User: A tyrosine, the only one in the target, sits in a helix at the site this antibody Fv covers. The target is a HigA family addiction module antidote protein from Lactobacillaceae.

Target sequence: MRKIPTTKIGEVLTDEFMKPLGISEDSLATKLNIPTDKVKSILQDNLVITPDLSARLGRLFGVSRNYFLKLQEDIIRRKTTDQL

Starting Fv, numbered sequentially along each chain: VH: EVQLVQSGAEVKKPGESLKISCKGSGYGLFYQWVGWVRQMPGKGLEWMGVIAPFDSNIRYSPSFQGQVTISADKSISTAYLQWSSLKASDTAMYYCARELFFGENGRRTAKIYVWGKGTTVTVSS VL: QSVLTQPPSASGTPGQRVTISCSGSSSNFGDTDFYWYQQLPGTAPKLFIYRDNKRPSGVPDRFSGSKSGTSASLAISGLRSEDEADYYCAAWDNSLDEEVFGTGTKVTVL

Here is the predicted structure of the unmutated complex.
């Protein structure tokens, strides 16, 4: 059984979505209609993903509206398990 | 970098079932859409459909809807393409690929940036 | 019905510039980005151009893409023997909600 590495939401968003699409922080902020500082906070894992933000990200990246909420919950669960 | 490892070549008879696999290294398949593309011998590329394993979202090309089943097991980072009853016309190379979608206001564009090496399926009497 | 049309072949001598067209209807492809894939004989396709004119890391800058209306073009400057391959454009059909590959162009280096 292989252990899945602990992943941060900012790392997933940067490496699996933004970089392959060539999307900058400023472009993401414009597309989400939120300040660039808020985008930076999300990418640094300093901001909790809200249902509204998850819905906006899902629409933008073609995943379900709950995708990033579920990802956030899953990452928290993995951290708790790994610490035990 | 992320790799996609596809199952080996298959030689089958008409009417048999088949399930081929595509396994992602690292966490590549966990977060992204996995697409399937058919290429019949000497022909071009045909998009079959796509699955997002993490949220169980599946989308089929109208031409392949009901002809194949796309599925995934996210716990082992593996996507599948499956036939219940093969036909000789299913003889082809089948690629899995990572796809990304991007768009605004319901409009989408799709990018395929990582391709598996393909699985050859031969269906003959 | 939804088709991205490419010339079936194109050729050039080493050092020449070769261009490949890709055209589709405005009703299906008017608001979409175009992608280009190279398929060397016996291998899987590889992304060469994304979002009309961008190159992934590792693709030589002698490959360039452009778009005008619902038509896209791939240009190969300084043609080399290793460029002999099939080239496919691709775009999302926003009317049928599916990805469509072009008919394909075989590039031959003379």
């Amino acid at each position: 059984m292989r252990k899945i590495p602990t992943t941060k939401i900012g790392e997933v968003l940067t490496d699996e979505f933004m970089k392959p699409l060539g999307i900058s922080e400023d472009s993401l902020a414009t597309k989400l209609n939120i300040p660039t500082d808020k985008v930076k906070s999300i990418l640094q894992d300093n901001l909790v993903i809200t249902p509204d933000l998850s819905a906006r990200l899902g629409r933008l990246f073609g995943v379900s509206r709950n995708y990033f909420l579920k990802l956030q919950e899953d990452i928290i669960r993995r951290k708790t398990t790994d610490q035990l | 970098e992320v790799q996609l490892v596809q199952s080996g070549a298959e030689v089958k008879k008409p009417g048999e079932s088949l399930k081929i696999s595509c396994k992602g290294s690292g966490y590549g398949l966990f977060y992204q859409w996995v697409g399937w593309v058919r290429q019949m011998p000497g022909k071009g590329l045909e998009w079959m459909g796509v699955i997002a394993p993490f949220d169980s979202n599946i989308r089929y090309s109208p031409s392949f809807q009901g002809q194949v089943t796309i599925s995934a097991d996210k716990s082992i980072s593996t996507a599948y393409l499956q036939w219940s009853s093969l036909k000789a016309s299913d003889t082809a190379m089948y690629y899995c690929a990572r796809e990304l979608f991007f768009g605004e206001n319901g409009r989408r564009t799709a990018k395929i940036y990582v391709w598996g090496k393909g699985t050859t399926v031969t269906v003959s009497s | 019905q939804s088709v991205l049309t490419q010339p079936p072949s194109a050729s050039g001598t080493p050092g020449q510039r070769v261009t490949i067209s890709c055209s589709g209807s405005s009703s299906n492809f008017g608001d979409t980005d175009f992608y280009w894939y190279q398929q060397l004989p016996g291998t899987a396709p590889k992304l060469f151009i994304y979002r009309d004119n961008k190159r992934p890391s590792g693709v030589p800058d002698r490959f360039s893409g452009s778009k005008s209306g619902t038509s896209a073009s791939l240009a190969i400057s300084g043609l080399r023997s290793e460029d002999e391959a099939d080239y496919y454009c691709a775009a999302w059909d926003n009317s049928l909600d599916e990805e469509v590959f072009g008919t394909g162009t075989k590039v031959t280096v003379l």

What kind of evidence is there?

Reply: Every structure and every effect on binding here is computed, with nothing measured. Each mutant is compared with the parent, the best design up to that point.

User: What happens with heavy-chain Gly103→Asn and Lys111→Ile, in CDR-H3?

Reply: Gly103 makes a backbone hydrogen bond with target Leu60, and Lys111 bonds to target Pro20's backbone. The mutant far outperforms the starting design in silico and becomes the parent. Asn103 keeps its bond and adds one to target Arg59's backbone. Ile111 grazes Pro20 and Leu21, while light-chain Tyr50 settles against target Leu21 and Gly22. Either swap could be responsible.

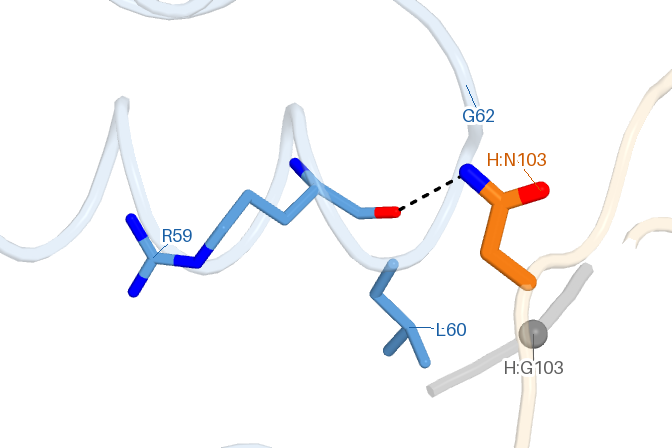
Heavy-chain Gly103→Asn near Arg59, Leu60 and Gly62, with the old residue gray, the new orange and target residues blue. Here and below, any dashes link polar atoms that lie close in one sampled model; a bond that most other predictions lack is treated as absent in the text.

User: And heavy-chain Ile111→Phe?

Reply: Ile111 lightly touches target Pro20 and Leu21. This swap is expected to reduce affinity, so isoleucine stays. The ring rests on Leu21, but light-chain Tyr50 loses target Gly22, perhaps through crowding.

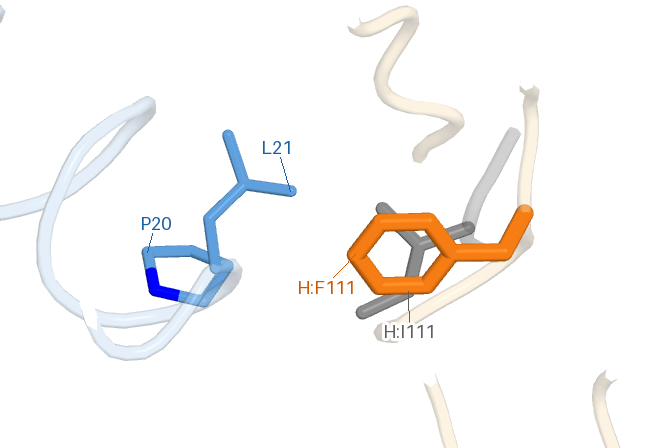
Heavy-chain Ile111→Phe beside target Pro20 and Leu21.

User: What about heavy-chain Tyr31→Asn, in CDR-H1?

Reply: Tyr31 lies against target Leu71, and its backbone bonds to target Tyr67. The mutant underperforms in silico and is dropped. Asparagine keeps the backbone bond but loses Leu71, suggesting that the ring provides useful nonpolar cover.

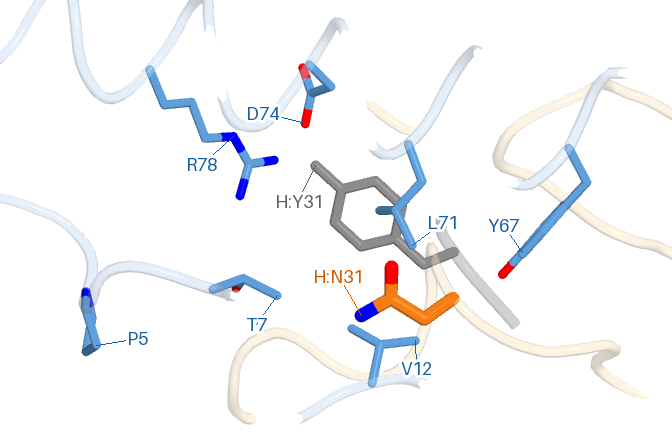
Heavy-chain Tyr31→Asn among target Val12, Tyr67, Leu71 and Arg78.

User: How do heavy-chain Gly28→Asp, Phe102→Trp and Glu104→Asp fare together?

Reply: Gly28 brushes target Ile4, Phe102 nestles among target Leu21, Ile23, Lys31, Leu60 and Phe61, and Glu104 forms a salt bridge with Lys31. Predicted affinity is essentially unchanged, and the parent stays. Trp102 meets the same residues and Asp104 keeps the bridge, so both look like conservative replacements. Asp28 has no lasting contact.

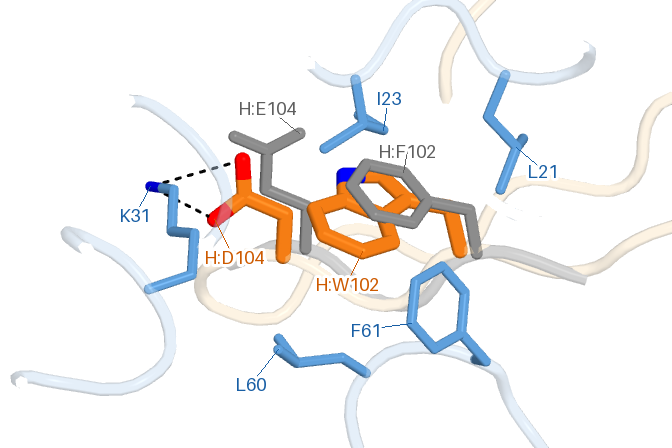
Heavy-chain Phe102→Trp and Glu104→Asp by target Leu21, Lys31 and Phe61.

User: What does heavy-chain Tyr27→Arg do?

Reply: Tyr27, in CDR-H1, leans on target Thr7 and Glu16. In silico the mutant matches the parent, which is kept. Arginine only skims Thr7, so the ring's contacts seem dispensable.

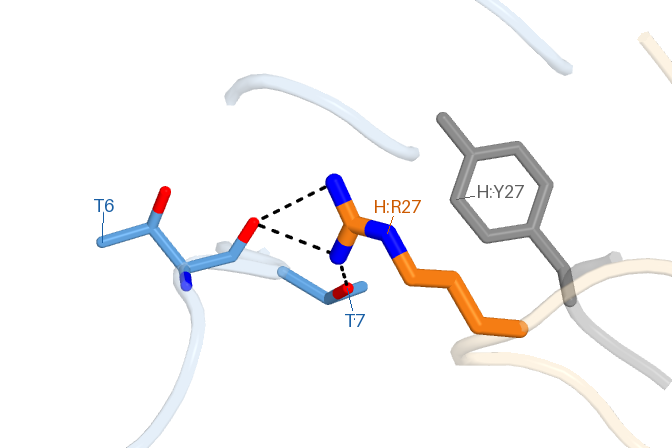
Heavy-chain Tyr27→Arg near target Thr6 and Thr7, with the old binder overlaid on the new pose.

User: And heavy-chain Phe101→Leu with Arg108→Tyr?

Reply: Phe101 grazes target Leu21 and the Leu60 to Gly62 stretch, while Arg108 just reaches Gly62. Together the swaps are expected to reduce affinity and are discarded. Leu101 misses Leu21, Tyr108 has no stable contact, and light-chain Tyr50 loses target Gly22. Such faint contacts hardly explain the result.

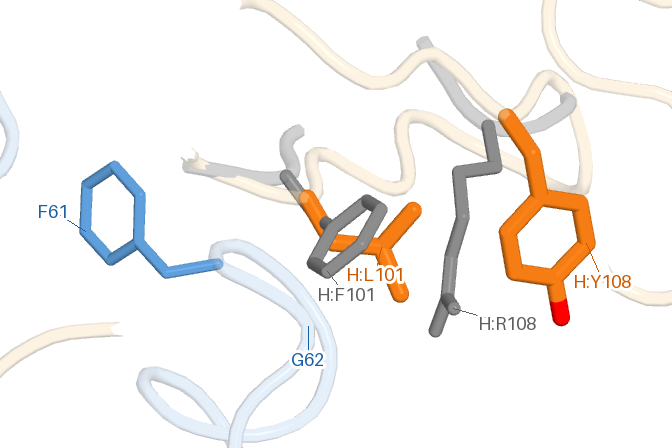
Heavy-chain Phe101→Leu and Arg108→Tyr near target Phe61 and Gly62.

User: What about heavy-chain Glu104→Ala?

Reply: Glu104 pairs with the positive charge of target Lys31. The mutant underperforms in silico, so the parent stands. Alanine touches the lysine but cannot form a salt bridge, and heavy-chain Phe102 loses Lys31 too. The negative charge probably matters, since aspartate appears tolerated.

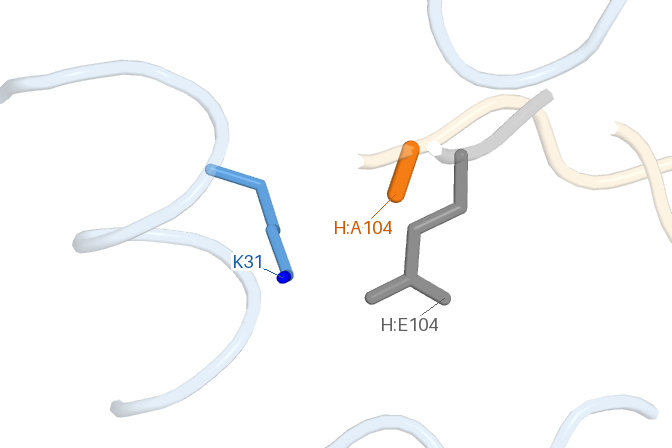
Heavy-chain Glu104→Ala facing target Lys31.

User: How does heavy-chain Asp55→Ser fare, in CDR-H2?

Reply: Asp55 hydrogen-bonds to target Ser64's side chain and backbone, rests on target Tyr67 and forms a salt bridge with target Lys70. The swap is expected to reduce affinity sharply and is rejected. Serine keeps only the Tyr67 contact. Short and uncharged, it apparently cannot replace the carboxylate's polar network.

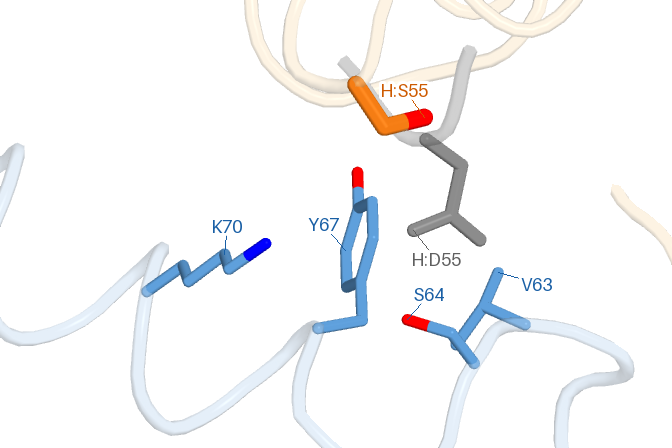
Heavy-chain Asp55→Ser by target Ser64, Tyr67 and Lys70.

User: And heavy-chain Tyr113→Met?

Reply: Tyr113, in CDR-H3, sits against target Pro20. In silico, methionine underperforms, so tyrosine stays. Met113 still reaches Pro20, but heavy-chain Asp55 fits less closely against target Ser64, and light-chain Tyr50 loses target Gly22. A flat ring may seat the proline better than a flexible chain.

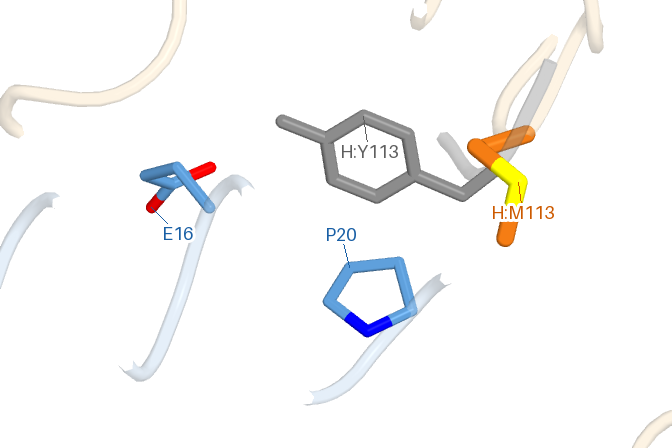
Heavy-chain Tyr113→Met near target Glu16 and Pro20.

User: What about heavy-chain Leu100→Ala, Phe102→Trp and Glu104→Asp?

Reply: Leu100 contacts target Phe17, Pro20 and Leu21, Phe102 occupies the hydrophobic patch around target Phe61, and Glu104 pairs with target Lys31. This combination is expected to enhance affinity and becomes the parent. Ala100 retains only Leu21, while Trp102 and Asp104 preserve their predecessors' contacts. Those two made no difference alongside Asp28, hinting that the smaller residue at 100 helps, though no mutant isolates it.

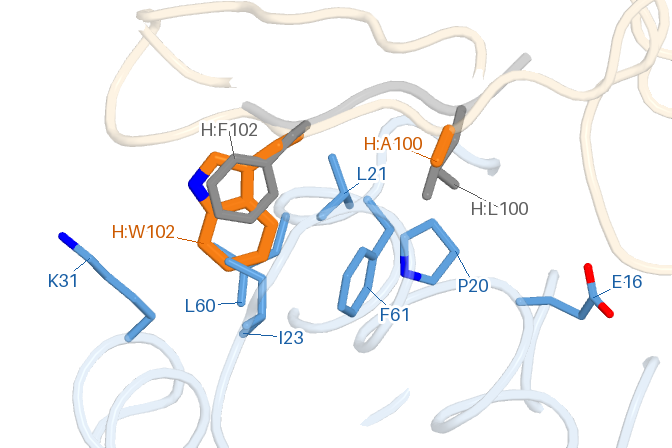
Heavy-chain Phe102→Trp and Leu100→Ala among target Pro20, Leu21, Leu60 and Phe61.

User: What comes of heavy-chain Gly26→Ala, Asp55→Ser and Tyr113→Phe?

Reply: In this parent, Gly26 brushes target Arg2, Asp55 bonds to target Ser64 and touches Tyr67, and Tyr113 bonds to target Glu16 while covering Pro20. The mutant underperforms badly in silico and is set aside. Its placement is too uncertain to read contacts from. Ser55 is the likeliest cause, given its earlier result alone, but the other swaps may contribute.

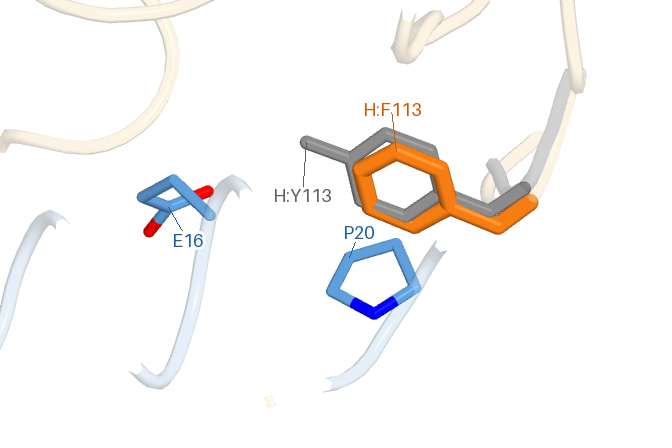
Heavy-chain Tyr113→Phe with target Glu16 and Pro20.

User: And heavy-chain Phe54→Val, Asp55→Tyr and Phe101→Ile?

Reply: Phe54 spreads across target Tyr67, Lys70, Leu71 and Asp74, Asp55 bonds to target Ser64, and Phe101 skims the patch near target Phe61. These swaps are expected to reduce affinity greatly, and none is kept. The Fv shifts position, and Val54 loses steady contact. Tyr55 trades Ser64 for Tyr67's backbone, and Ile101 presses on Phe61 and Gly62. Losing both the CDR-H2 ring and its neighboring carboxylate plausibly outweighs those gains.

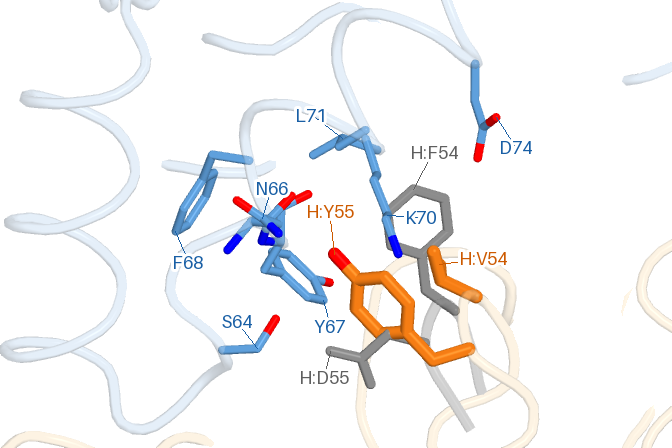
Heavy-chain Asp55→Tyr and Phe54→Val by target Ser64, Tyr67, Lys70 and Leu71.

User: What does heavy-chain Gln32→Gly do?

Reply: Gln32, in CDR-H1, bonds to target Glu16's backbone and touches target Phe17. The mutant outperforms the parent in silico and replaces it. Glycine merely brushes Glu16 and Tyr67, but heavy-chain Ala100 now reaches target Pro20. Removing the side chain may let the loops settle closer.

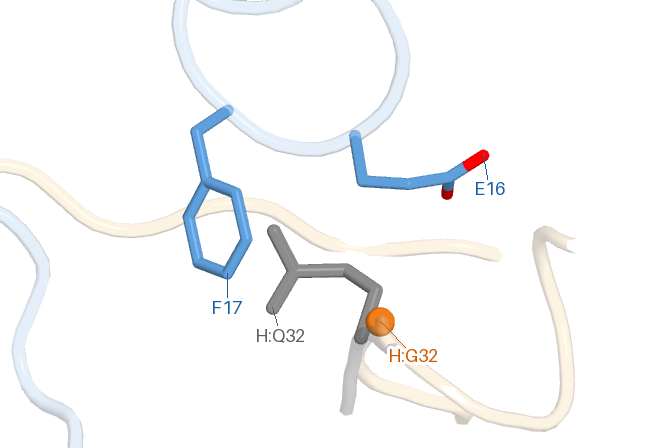
Heavy-chain Gln32→Gly beside target Glu16 and Phe17.

User: How about heavy-chain Phe30→Thr, Ala52→Ile and Ala110→Phe?

Reply: Phe30 rests on target Ile4, and neither alanine has a steady target contact. No real change in affinity is expected, so the parent remains. Thr30 loses Ile4, Ile52 gains target Val63, and Phe110 finds no partner. Heavy-chain Phe101 and Asn103 sit closer to the target, while Asp55 loses its Ser64 bonds. Gains and losses may cancel.

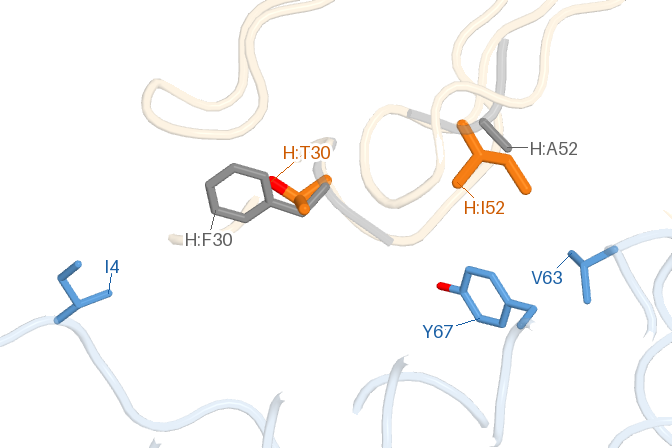
Heavy-chain Ala52→Ile and Phe30→Thr near target Ile4, Val63 and Tyr67.

User: And heavy-chain Asp55→Leu with light-chain Arg51→Ser?

Reply: Asp55 engages target Ser64, Tyr67 and Lys70, while Arg51, in CDR-L2, bonds to the backbone of target Leu21 and Gly22. The pair underperforms in silico and is not carried forward. Leucine lies against Tyr67 and Lys70 without polar bonds, and Ser51 loses steady contact. Either loss could explain it.

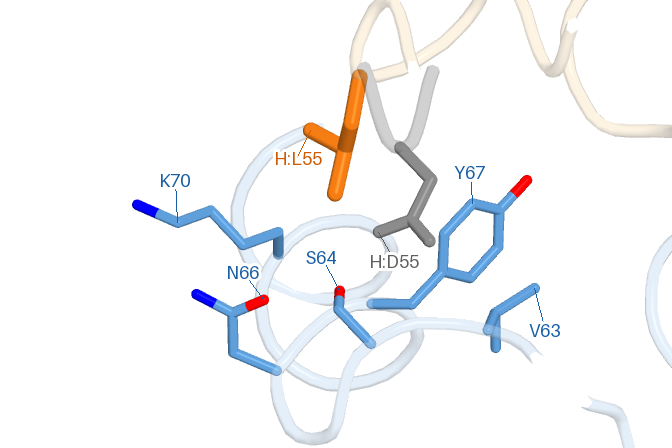
Heavy-chain Asp55→Leu by target Ser64, Tyr67 and Lys70.

User: What about heavy-chain Gly28→Asp with Asn57→Asp?

Reply: Gly28 grazes target Glu16, and Asn57 grazes target Gly62. Mutant and parent are about level in silico, so the parent is retained. Asp28 skims Glu16 and Asp57 skims target Ser64, probably too peripherally for their charges to count.

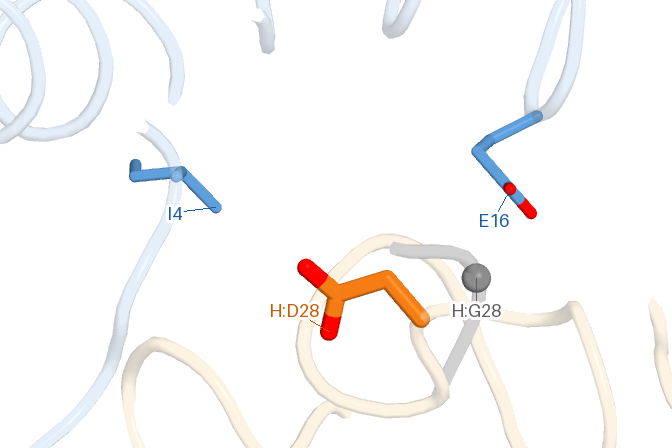
Heavy-chain Gly28→Asp near target Ile4 and Glu16.

User: Which design is best overall?

Reply: The Gln32→Gly mutant, which also carries heavy-chain Leu100→Ala, Phe102→Trp, Gly103→Asn, Glu104→Asp and Lys111→Ile. It far outperforms the starting design in silico, with a confidently predicted interface.

Its sequence: VH: EVQLVQSGAEVKKPGESLKISCKGSGYGLFYGWVGWVRQMPGKGLEWMGVIAPFDSNIRYSPSFQGQVTISADKSISTAYLQWSSLKASDTAMYYCAREAFWNDNGRRTAIIYVWGKGTTVTVSS VL: QSVLTQPPSASGTPGQRVTISCSGSSSNFGDTDFYWYQQLPGTAPKLFIYRDNKRPSGVPDRFSGSKSGTSASLAISGLRSEDEADYYCAAWDNSLDEEVFGTGTKVTVL

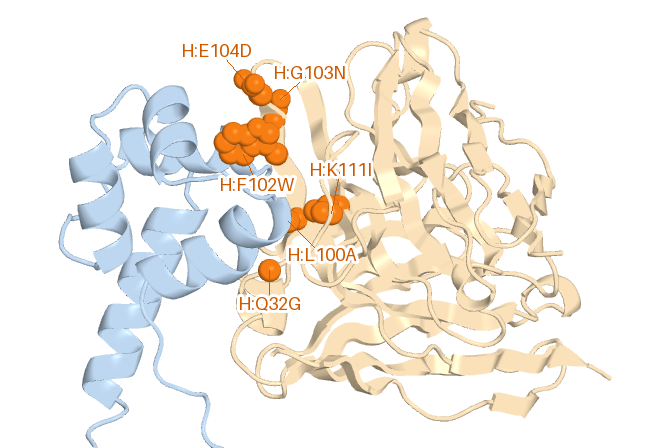
The whole final complex, with the target pale blue, the binder pale orange and side chains that differ from the start as orange spheres.

User: So what does this target want from a binder?

Reply: The predictions favor aromatic cover flanked by acidic side chains. Heavy-chain Tyr31 and Phe54 lie on the target helix bearing Tyr67 and Leu71, and tryptophan or phenylalanine at heavy-chain 102 fills the patch around target Leu21, Leu60 and Phe61. Heavy-chain Asp55 serves target Ser64 and Lys70, and an acid at 104 pairs with target Lys31. Heavy-chain Arg98, never varied, pairs with target Glu16.

Around target Pro20 and Leu21, the models prefer heavy-chain Tyr113 and Ile111, with light-chain Tyr50 and Arg51 alongside. They also favor glycine at heavy-chain 32 and, with less certain individual credit, alanine at 100 and asparagine at 103.

On the heavy chain, the predictions argue against removing the charge at 55 or 104, giving up the ring at 31 or 113, or putting a bulky phenylalanine at 111.